# Side-chain replacements in a minibinder against an ArsR-type helix-turn-helix protein

The target was an HTH arsR-type domain-containing protein from Methanomassiliicoccales, or possibly one domain of it. The site spanned a helix, its flanking loops and the neighbouring strands. All structures and binding effects described here were computed, not measured in a laboratory.

Target sequence: MSTRFDGAFFNEELDRARLTTQIEKVRKALADGRWHTVAAIAELIDAPEPSVSAQIRNLRKQENGGYIIETRRDGDTGLFVYRLVRGERE

Starting binder sequence: MSKKKLKKVLSDMEIFLAFFKDEVQEEDSDEGIEKLIEDTEDEFLNYLQRYPPKDAKIIFKEFKKQMKEIVKEVKKEKKKKKKKKKR

Predicted complex (target, then binder):
């Protein structure tokens, strides 16, 4: 059997485009200004939790808008919760 | 922990590490890499809170080991690319 590239035949452009869309989905999930866990966002947008965690970090970067995303520990669950601080963004 | 839960944790850990590697590749400073390591560790520890502490400790140790290997790998690649640019 010859070497198959099904797993290694990785289309970087499609994966990059999917991840770019994912960051926008995370931003929209946070747009209501309420507190969310990573798990809740991940379920809402049908994405892995590690990906959501990474996109929150990316949203905080200046190149991606410099969003102010507050983090606190939820008193009931002990898990971190995140909220987008509502404000004008350009 | 059950075999099903372990398989999921290892799969999620691989995704954490894939994003970490990409972010390390984009980071130009040692200070930035250290910050990224700290942030990634904190987020993975938060993820692991849903699992028994004994299991989480073992998994976190492996996670830190793999992050160190990734940093070494990426720094080696950046040094190699830097030499090519000079020539």
């Amino acid at each position: 059997m010859s070497t198959r590239f099904d797993g290694a035949f990785f289309n970087e452009e499609l994966d990059r485009a999917r991840l770019t869309t994912q960051i926008e989905k995370v931003r929209k999930a946070l747009a209501d200004g309420r507190w969310h866990t990573v798990a809740a966002i991940a379920e809402l947008i049908d994405a892995p939790e590690p990906s959501v965690s990474a996109q929150i970090r990316n949203l905080r970067k200046q190149e991606n808008g410099g969003y102010i995303i507050e983090t606190r520990r939820d008193g009931d669950t002990g898990l971190f919760v995140y909220r987008l601080v509502r404000g004008e963004r350009e | 922990m059950s075999k099903k839960k372990l398989k999921k944790v290892l799969s999620d850990m691989e995704i954490f590490l894939a994003f970490f590697k990409d972010e390390v590749q984009e980071e130009d400073s040692d200070e930035g890499i250290e910050k990224l390591i700290e942030d990634t560790e904190d987020e993975f520890l938060n993820y692991l809170q849903r699992y028994p502490p004994k299991d989480a400790k073992i998994i976190f140790k492996e996670f830190k080991k793999q992050m160190k290997e990734i940093v070494k790998e990426v720094k080696k690649e950046k040094k190699k690319k830097k030499k090519k640019k000079k020539r």

The 87-residue helical minibinder met the target through its first two helices. Helix 1 lay over target P48, P50, S51 and A54, while helix 2 reached target E49, R57, R73, L79 and F80. Each design was compared with the parent, the best sequence up to that point.

## 1. E23L+E26V+R50H

The E23L+E26V+R50H replacements reduced predicted affinity for the target. In the parent, binder E23 and R50 formed salt bridges with target R57 and E49, respectively, and binder E26 lay near the like-charged target E63. The variant could not be placed reliably. Losing two charge pairs may have outweighed any relief from repulsion, and the parent was retained.

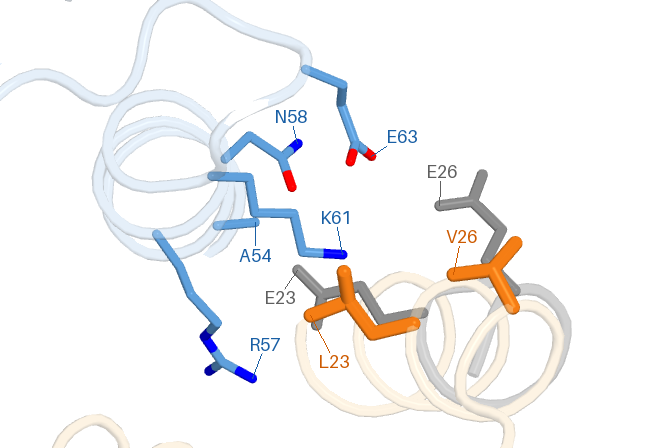
E23L and E26V near target R57, K61 and E63, with old side chains in gray, new ones in orange and target residues in blue. The close-ups each come from a single predicted structure, whose polar contacts are dashed; the text goes by what most predictions agree on, which may be fewer bonds.

## 2. D12N+Q49L

D12N+Q49L counted as a loss for predicted binding. Binder D12 had rested on target P50, while binder Q49, in helix 2, had hydrogen-bonded to target R73 and touched L79. Leucine cannot form that bond, but without a dependable model of the complex, neither replacement could be singled out. Both were discarded.

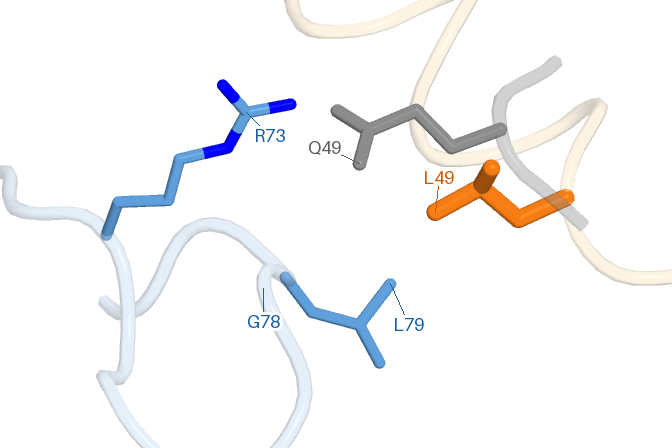
Q49L beside target R73, G78 and L79.

## 3. I15V+N46M+Q49Y

With I15V+N46M+Q49Y, predicted binding stayed about level. The smaller binder V15 kept target P50 but no longer reached P48. Binder M46 lay against target F80 without asparagine's backbone hydrogen bond, and binder Y49 exchanged glutamine's contacts for packing against target R73 and F80. New packing may have offset the lost bonds, and the parent was kept.

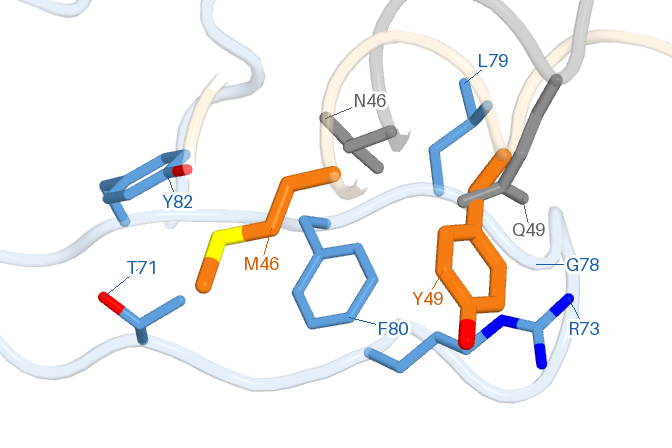
Q49Y and N46M with target R73, L79, F80 and Y82.

## 4. F16I+F19Y+V71A

Once F16I+F19Y+V71A was introduced, the binder was predicted to bind more tightly. In helix 1, binder I16 still covered target P50, and binder Y19 kept target S51 and A54 while losing target L19. Binder A71, in helix 3, lay outside the interface. Helix 2 gained contacts with target F80 and the G78 backbone but lost others. Tyrosine's hydroxyl may suit this partly polar surface, although no replacement was isolated. This design became the parent.

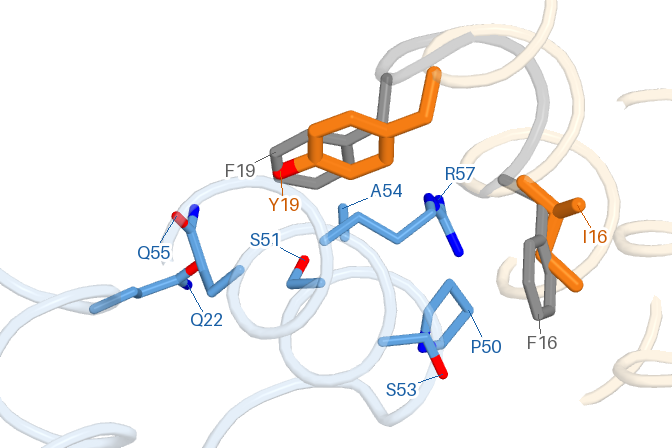
F19Y and F16I near target P50, S51, A54 and R57.

## 5. I15L+Y47F

The I15L+Y47F replacements lowered predicted affinity. Binder I15 had fitted against target P48 and P50, and binder Y47 against target E49. No trustworthy binding mode emerged. Altered branching beside the prolines, or loss of a hydroxyl near the glutamate, could have been responsible. Neither replacement was kept.

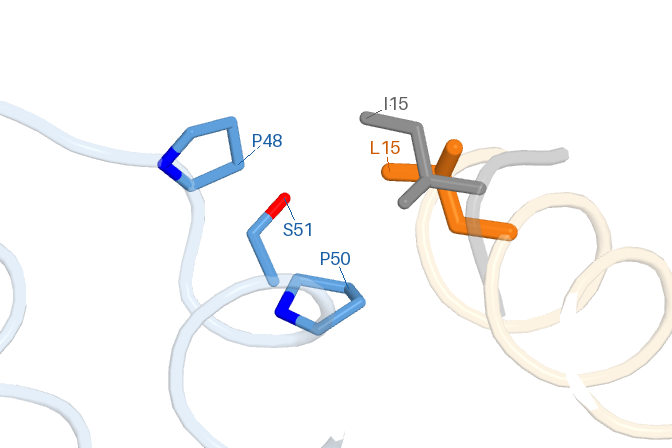
I15L beside target P48, P50 and S51.

## 6. Q49L

Q49L alone was a large setback for predicted binding. In this parent, binder Q49 hydrogen-bonded to the backbone of target G78, and the leucine variant had no well-defined position on the target. The polar contact may have helped to anchor helix 2 in this background, so glutamine remained.

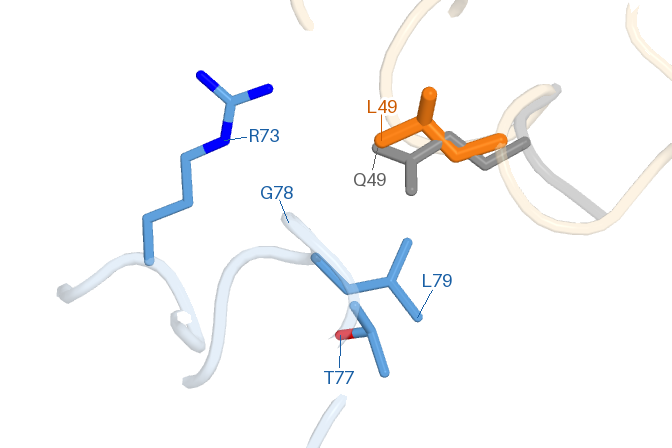
Q49L near target R73, T77, G78 and L79.

## 7. I16F+R50K

With I16F+R50K, predicted binding went up. The restored binder F16 sat on target P50, and binder K50 preserved the salt bridge to target E49. Binder Y19 gained a hydrogen bond to target S51, while binder N46 lost its contacts with target G78 and L79. Aromatic rings pack well against proline, which may have helped, but the lysine could also have contributed. Both replacements were carried forward.

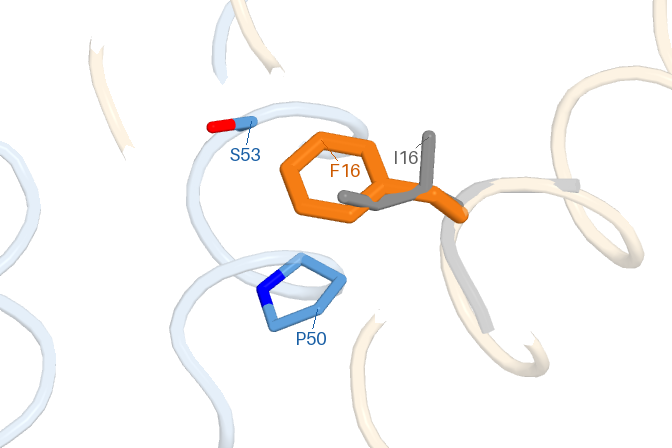
I16F beside target P50 and S53.

## 8. Q49L

Once Q49L was made in the new parent, the binder was predicted to bind more tightly. Glutamine's contacts with target G78 and L79 gave way to leucine packing against target R73 and F80, which offer an aliphatic stem and an aromatic ring. Binder E43 also reached target S53, although binder N46 lost its bond to the target F80 backbone.

This parent differed from that of design 6 only at binder positions 16 and 50. The opposite outcomes suggested that leucine paid off only when the rest of the interface held it in place. It was adopted.

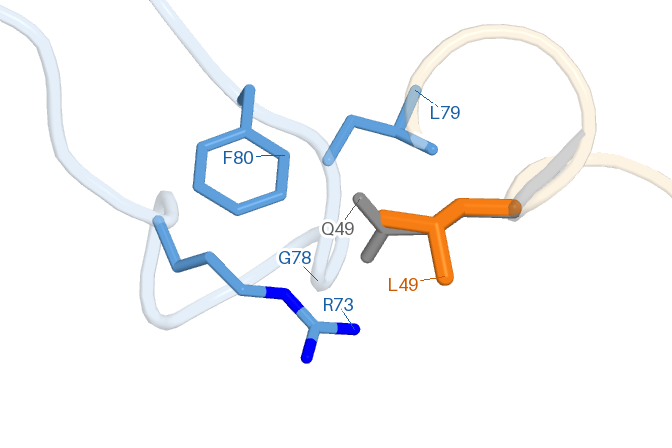
Q49L with target R73, G78, L79 and F80, the old binder laid onto the new pose.

## 9. T40V+D55E+R87Q

The T40V+D55E+R87Q replacements enhanced predicted affinity. Binder position 40 only grazed target R57 before and after, and binder positions 55 and 87 made no lasting target contact. Elsewhere, binder E23 gained a salt bridge to target K61, binder N46 recovered its bond to the target F80 backbone, and binder L49 moved from target R73 toward L79. The replaced residues' own contacts did not explain the gain. All three were carried forward.

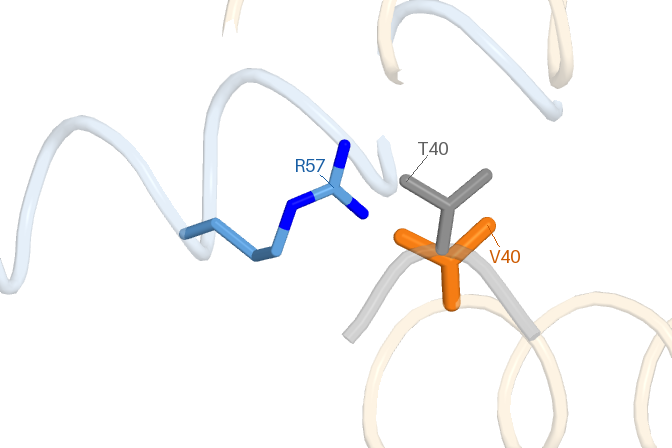
T40V beside target R57.

## 10. E23D+E43Q+Y47H

E23D+E43Q+Y47H came out behind the parent in predicted binding. Binder D23 kept the salt bridges to target R57 and K61. Binder Q43 hydrogen-bonded to target R57 and the S53 backbone in place of a salt bridge, and binder H47 added a hydrogen bond to target E49. Binder I15, however, lost target P48. The added bonds apparently did not compensate for the other changes, and the design was dropped.

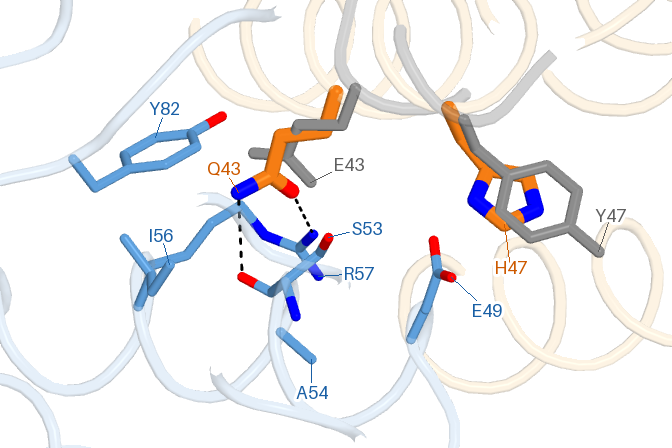
E43Q and Y47H with target E49, S53, R57 and Y82.

## 11. E43T

With E43T, predicted binding fell sharply. Binder E43 had packed against target S53 and R57 and paired with the arginine's charge, whereas threonine only brushed S53, R57 and Y82. Binder E23 also lost target K61. A β-branched side chain probably filled this space poorly, and threonine is also less favourable in a helix. The parent was retained.

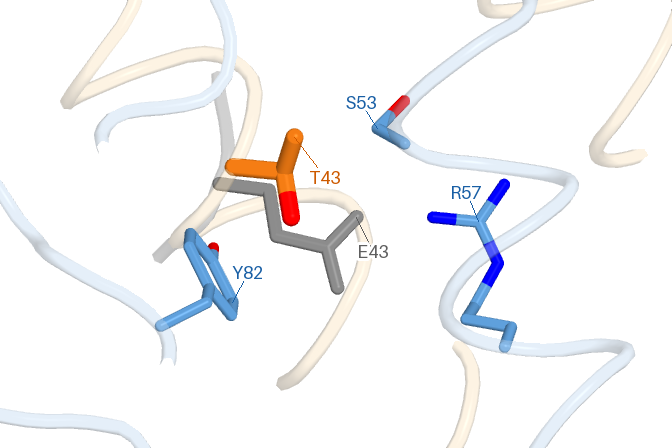
E43T near target S53, R57 and Y82.

## 12. D12Y+F16I+V40H

Once D12Y+F16I+V40H was introduced, the binder was predicted to bind far more loosely. Binder D12 and F16 had both touched target P50, and binder V40 had lain at the edge of target R57. No reliable complex was obtained. Crowding by the larger residues was plausible, as was loss of the ring at binder position 16, although isoleucine had been tolerated there earlier. None was kept.

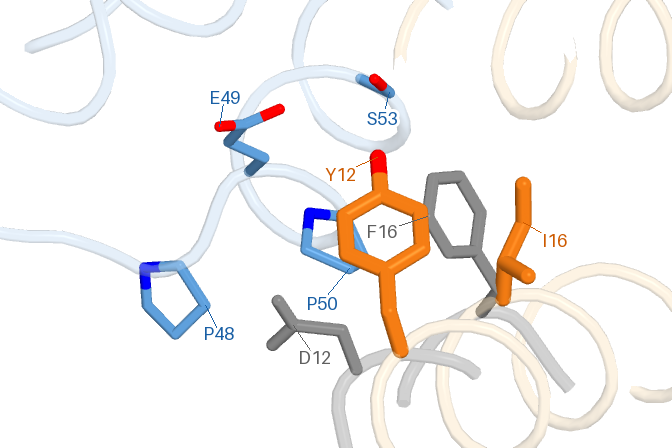
D12Y and F16I near target P48, E49, P50 and S53.

## 13. D12P+V40Q+L49D

The D12P+V40Q+L49D replacements greatly reduced predicted affinity and left the binder's placement uncertain. Proline at binder position 12 could have distorted helix 1 beside target P50, while aspartate at binder position 49 put a charge where leucine had met target L79. Binder position 40 had been peripheral. The effects could not be separated, and the parent stood.

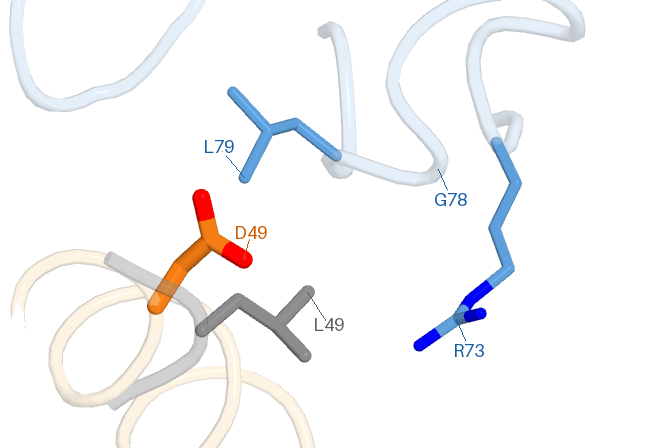
L49D near target R73, G78 and L79, the variant laid onto the earlier design's pose.

## 14. D12N+E43L

D12N+E43L counted as a gain for predicted binding. Binder N12 stayed on target P50, without a negative charge in the vicinity of target E49. Binder L43 kept target S53 but gave up R57. Binder Y19 left target S51, packed against R57 and hydrogen-bonded to both R57 and N58, while binder N46 lost its bond to the target F80 backbone.

The salt bridge from binder position 43 was therefore dispensable, perhaps because leucine filled the space while tyrosine engaged the arginine. The two replacements were adopted together.

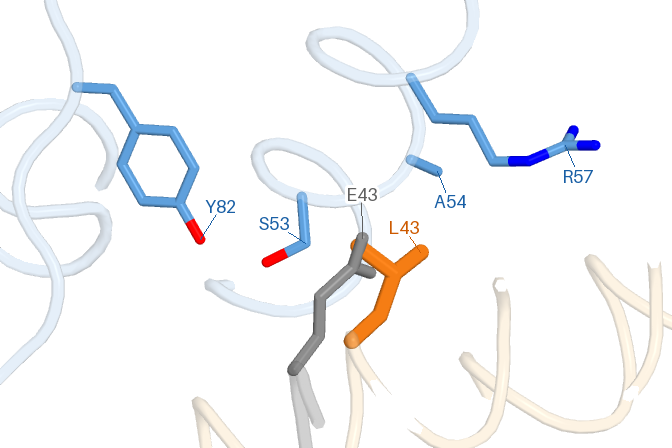
E43L with target S53, A54, R57 and Y82.

## 15. Y19E+V74A

With Y19E+V74A, predicted binding dropped steeply. Binder E19 touched only target A54, losing tyrosine's packing and hydrogen bonds with target R57 and N58. Binder D39 also lost its packing against target R57, and binder position 74 remained outside the interface. Weaker engagement of the arginine was a likely cause, and the design was discarded.

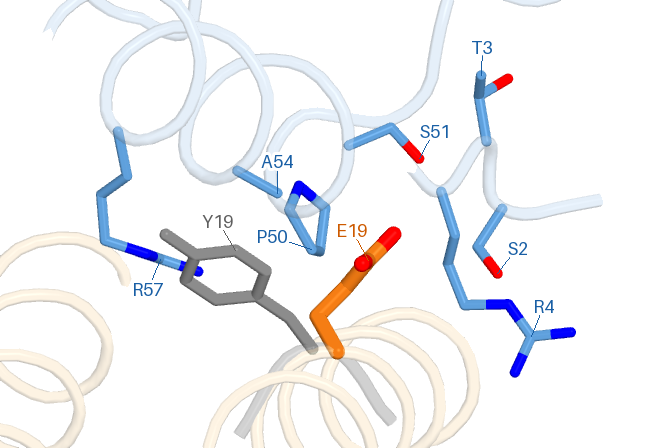
Y19E near target P50, S51, A54 and R57, the old binder laid onto the new pose.

## 16. Y19E+I70D

Once Y19E+I70D was introduced, the binder was expected to bind much more loosely. No convincing complex was found. Tyrosine's contacts with target A54, R57 and N58 were again at stake. Binder I70 had no stable target contact, but a charge there might have unsettled the binder's fold. The parent was unchanged.

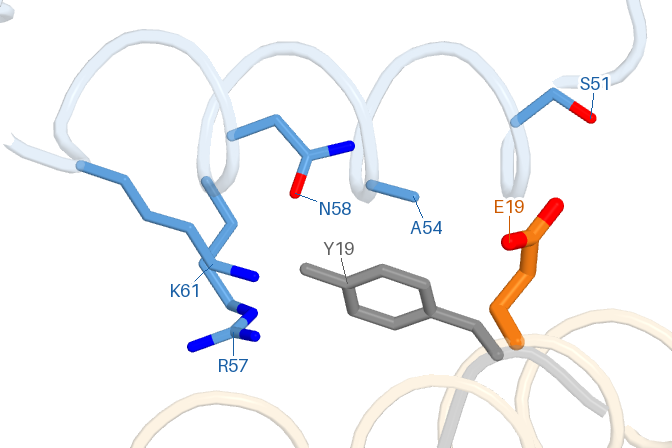
Y19E near target A54, R57, N58 and K61.

## 17. F16W+L43T

The F16W+L43T replacements strongly reduced predicted affinity. Binder W16 reached target E49 as well as P50 and S53, and binder T43 hydrogen-bonded to target S53. However, the binder shifted, so that its I15 lost target P48 and its Y19 moved from target R57 toward P50 and S51. The larger ring may have displaced helix 1, though threonine at position 43 had already fared badly alone. Neither was retained.

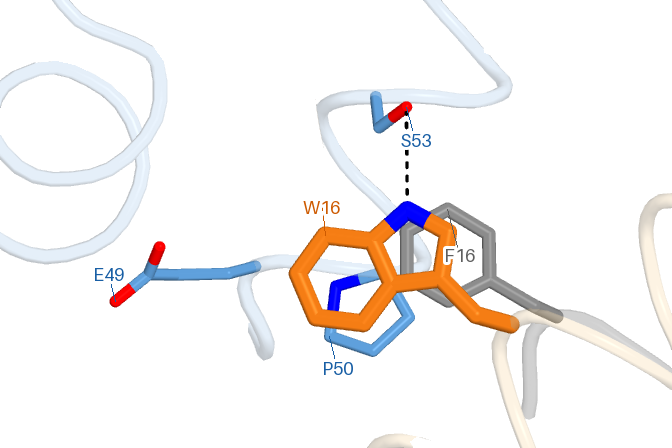
F16W beside target E49, P50 and S53.

## 18. Y19E+L43D+K85A

Y19E+L43D+K85A was roughly neutral for predicted binding. Binder E19 again touched only target A54, but binder D43 packed against target S53 and formed a salt bridge with R57. Binder V40 gained packing against that arginine as binder D39 lost it, and binder position 85 stayed clear of the target. The new charge pair may have compensated for the missing tyrosine, in contrast to designs 15 and 16. The parent was kept.

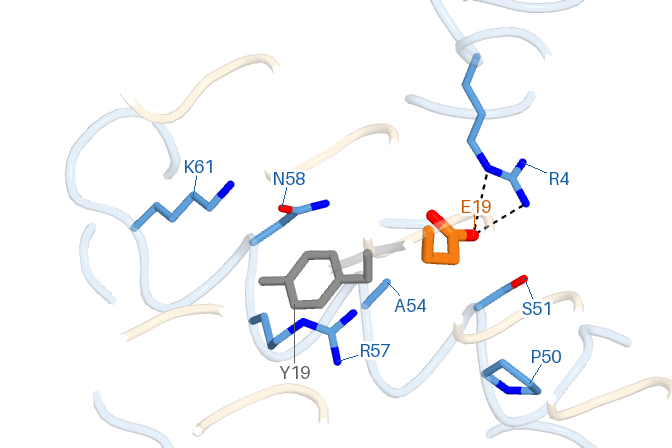
Y19E near target S51, A54, R57 and N58.

## The final design and the target's preferences

Design 14 was the best overall, with a confidently modelled interface and far better predicted binding than the starting binder. It carried D12N+F19Y+T40V+E43L+Q49L+R50K+D55E+V71A+R87Q.

Final binder sequence: MSKKKLKKVLSNMEIFLAYFKDEVQEEDSDEGIEKLIEDVEDLFLNYLLKYPPKEAKIIFKEFKKQMKEIAKEVKKEKKKKKKKKKQ

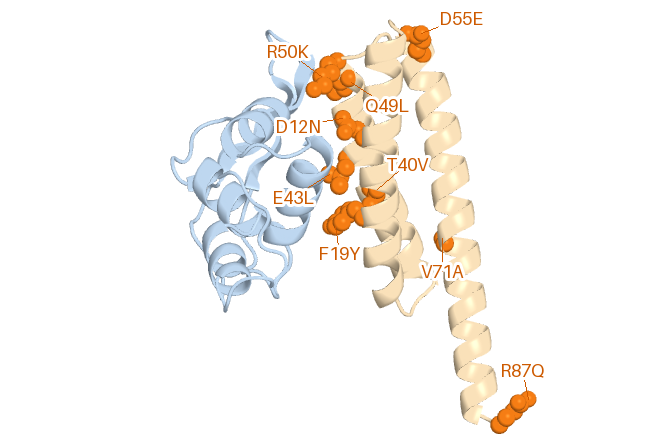
The final complex, with the target in pale blue, the binder in pale orange and side chains that differ from the start as orange spheres.

The predictions favoured covering target P48 and P50 with binder I15 and F16, flanked by a modest polar residue such as N12. Target R57 was the main polar partner, engaged by binder Y19, which also bonded to target N58, and by the acidic binder E23 and D39. Binder E23 additionally paired with target K61.

Along helix 2, the predictions favoured leucine at position 43 against target S53, and N46 against target F80 and Y82. Target E49 was met by binder Y47 and a positive charge at binder position 50. Leucine at binder position 49 suited target R73 and F80, but its benefit appeared only after F16 and K50 were in place together.

The predictions disfavoured threonine at binder position 43 and, unless accompanied by changes such as L43D, glutamate at position 19. Tyrosine or proline at position 12, tryptophan at 16, aspartate at 49 and removal of the charges at 23 and 50 also accompanied weaker predicted binding, although each was tested only in combination.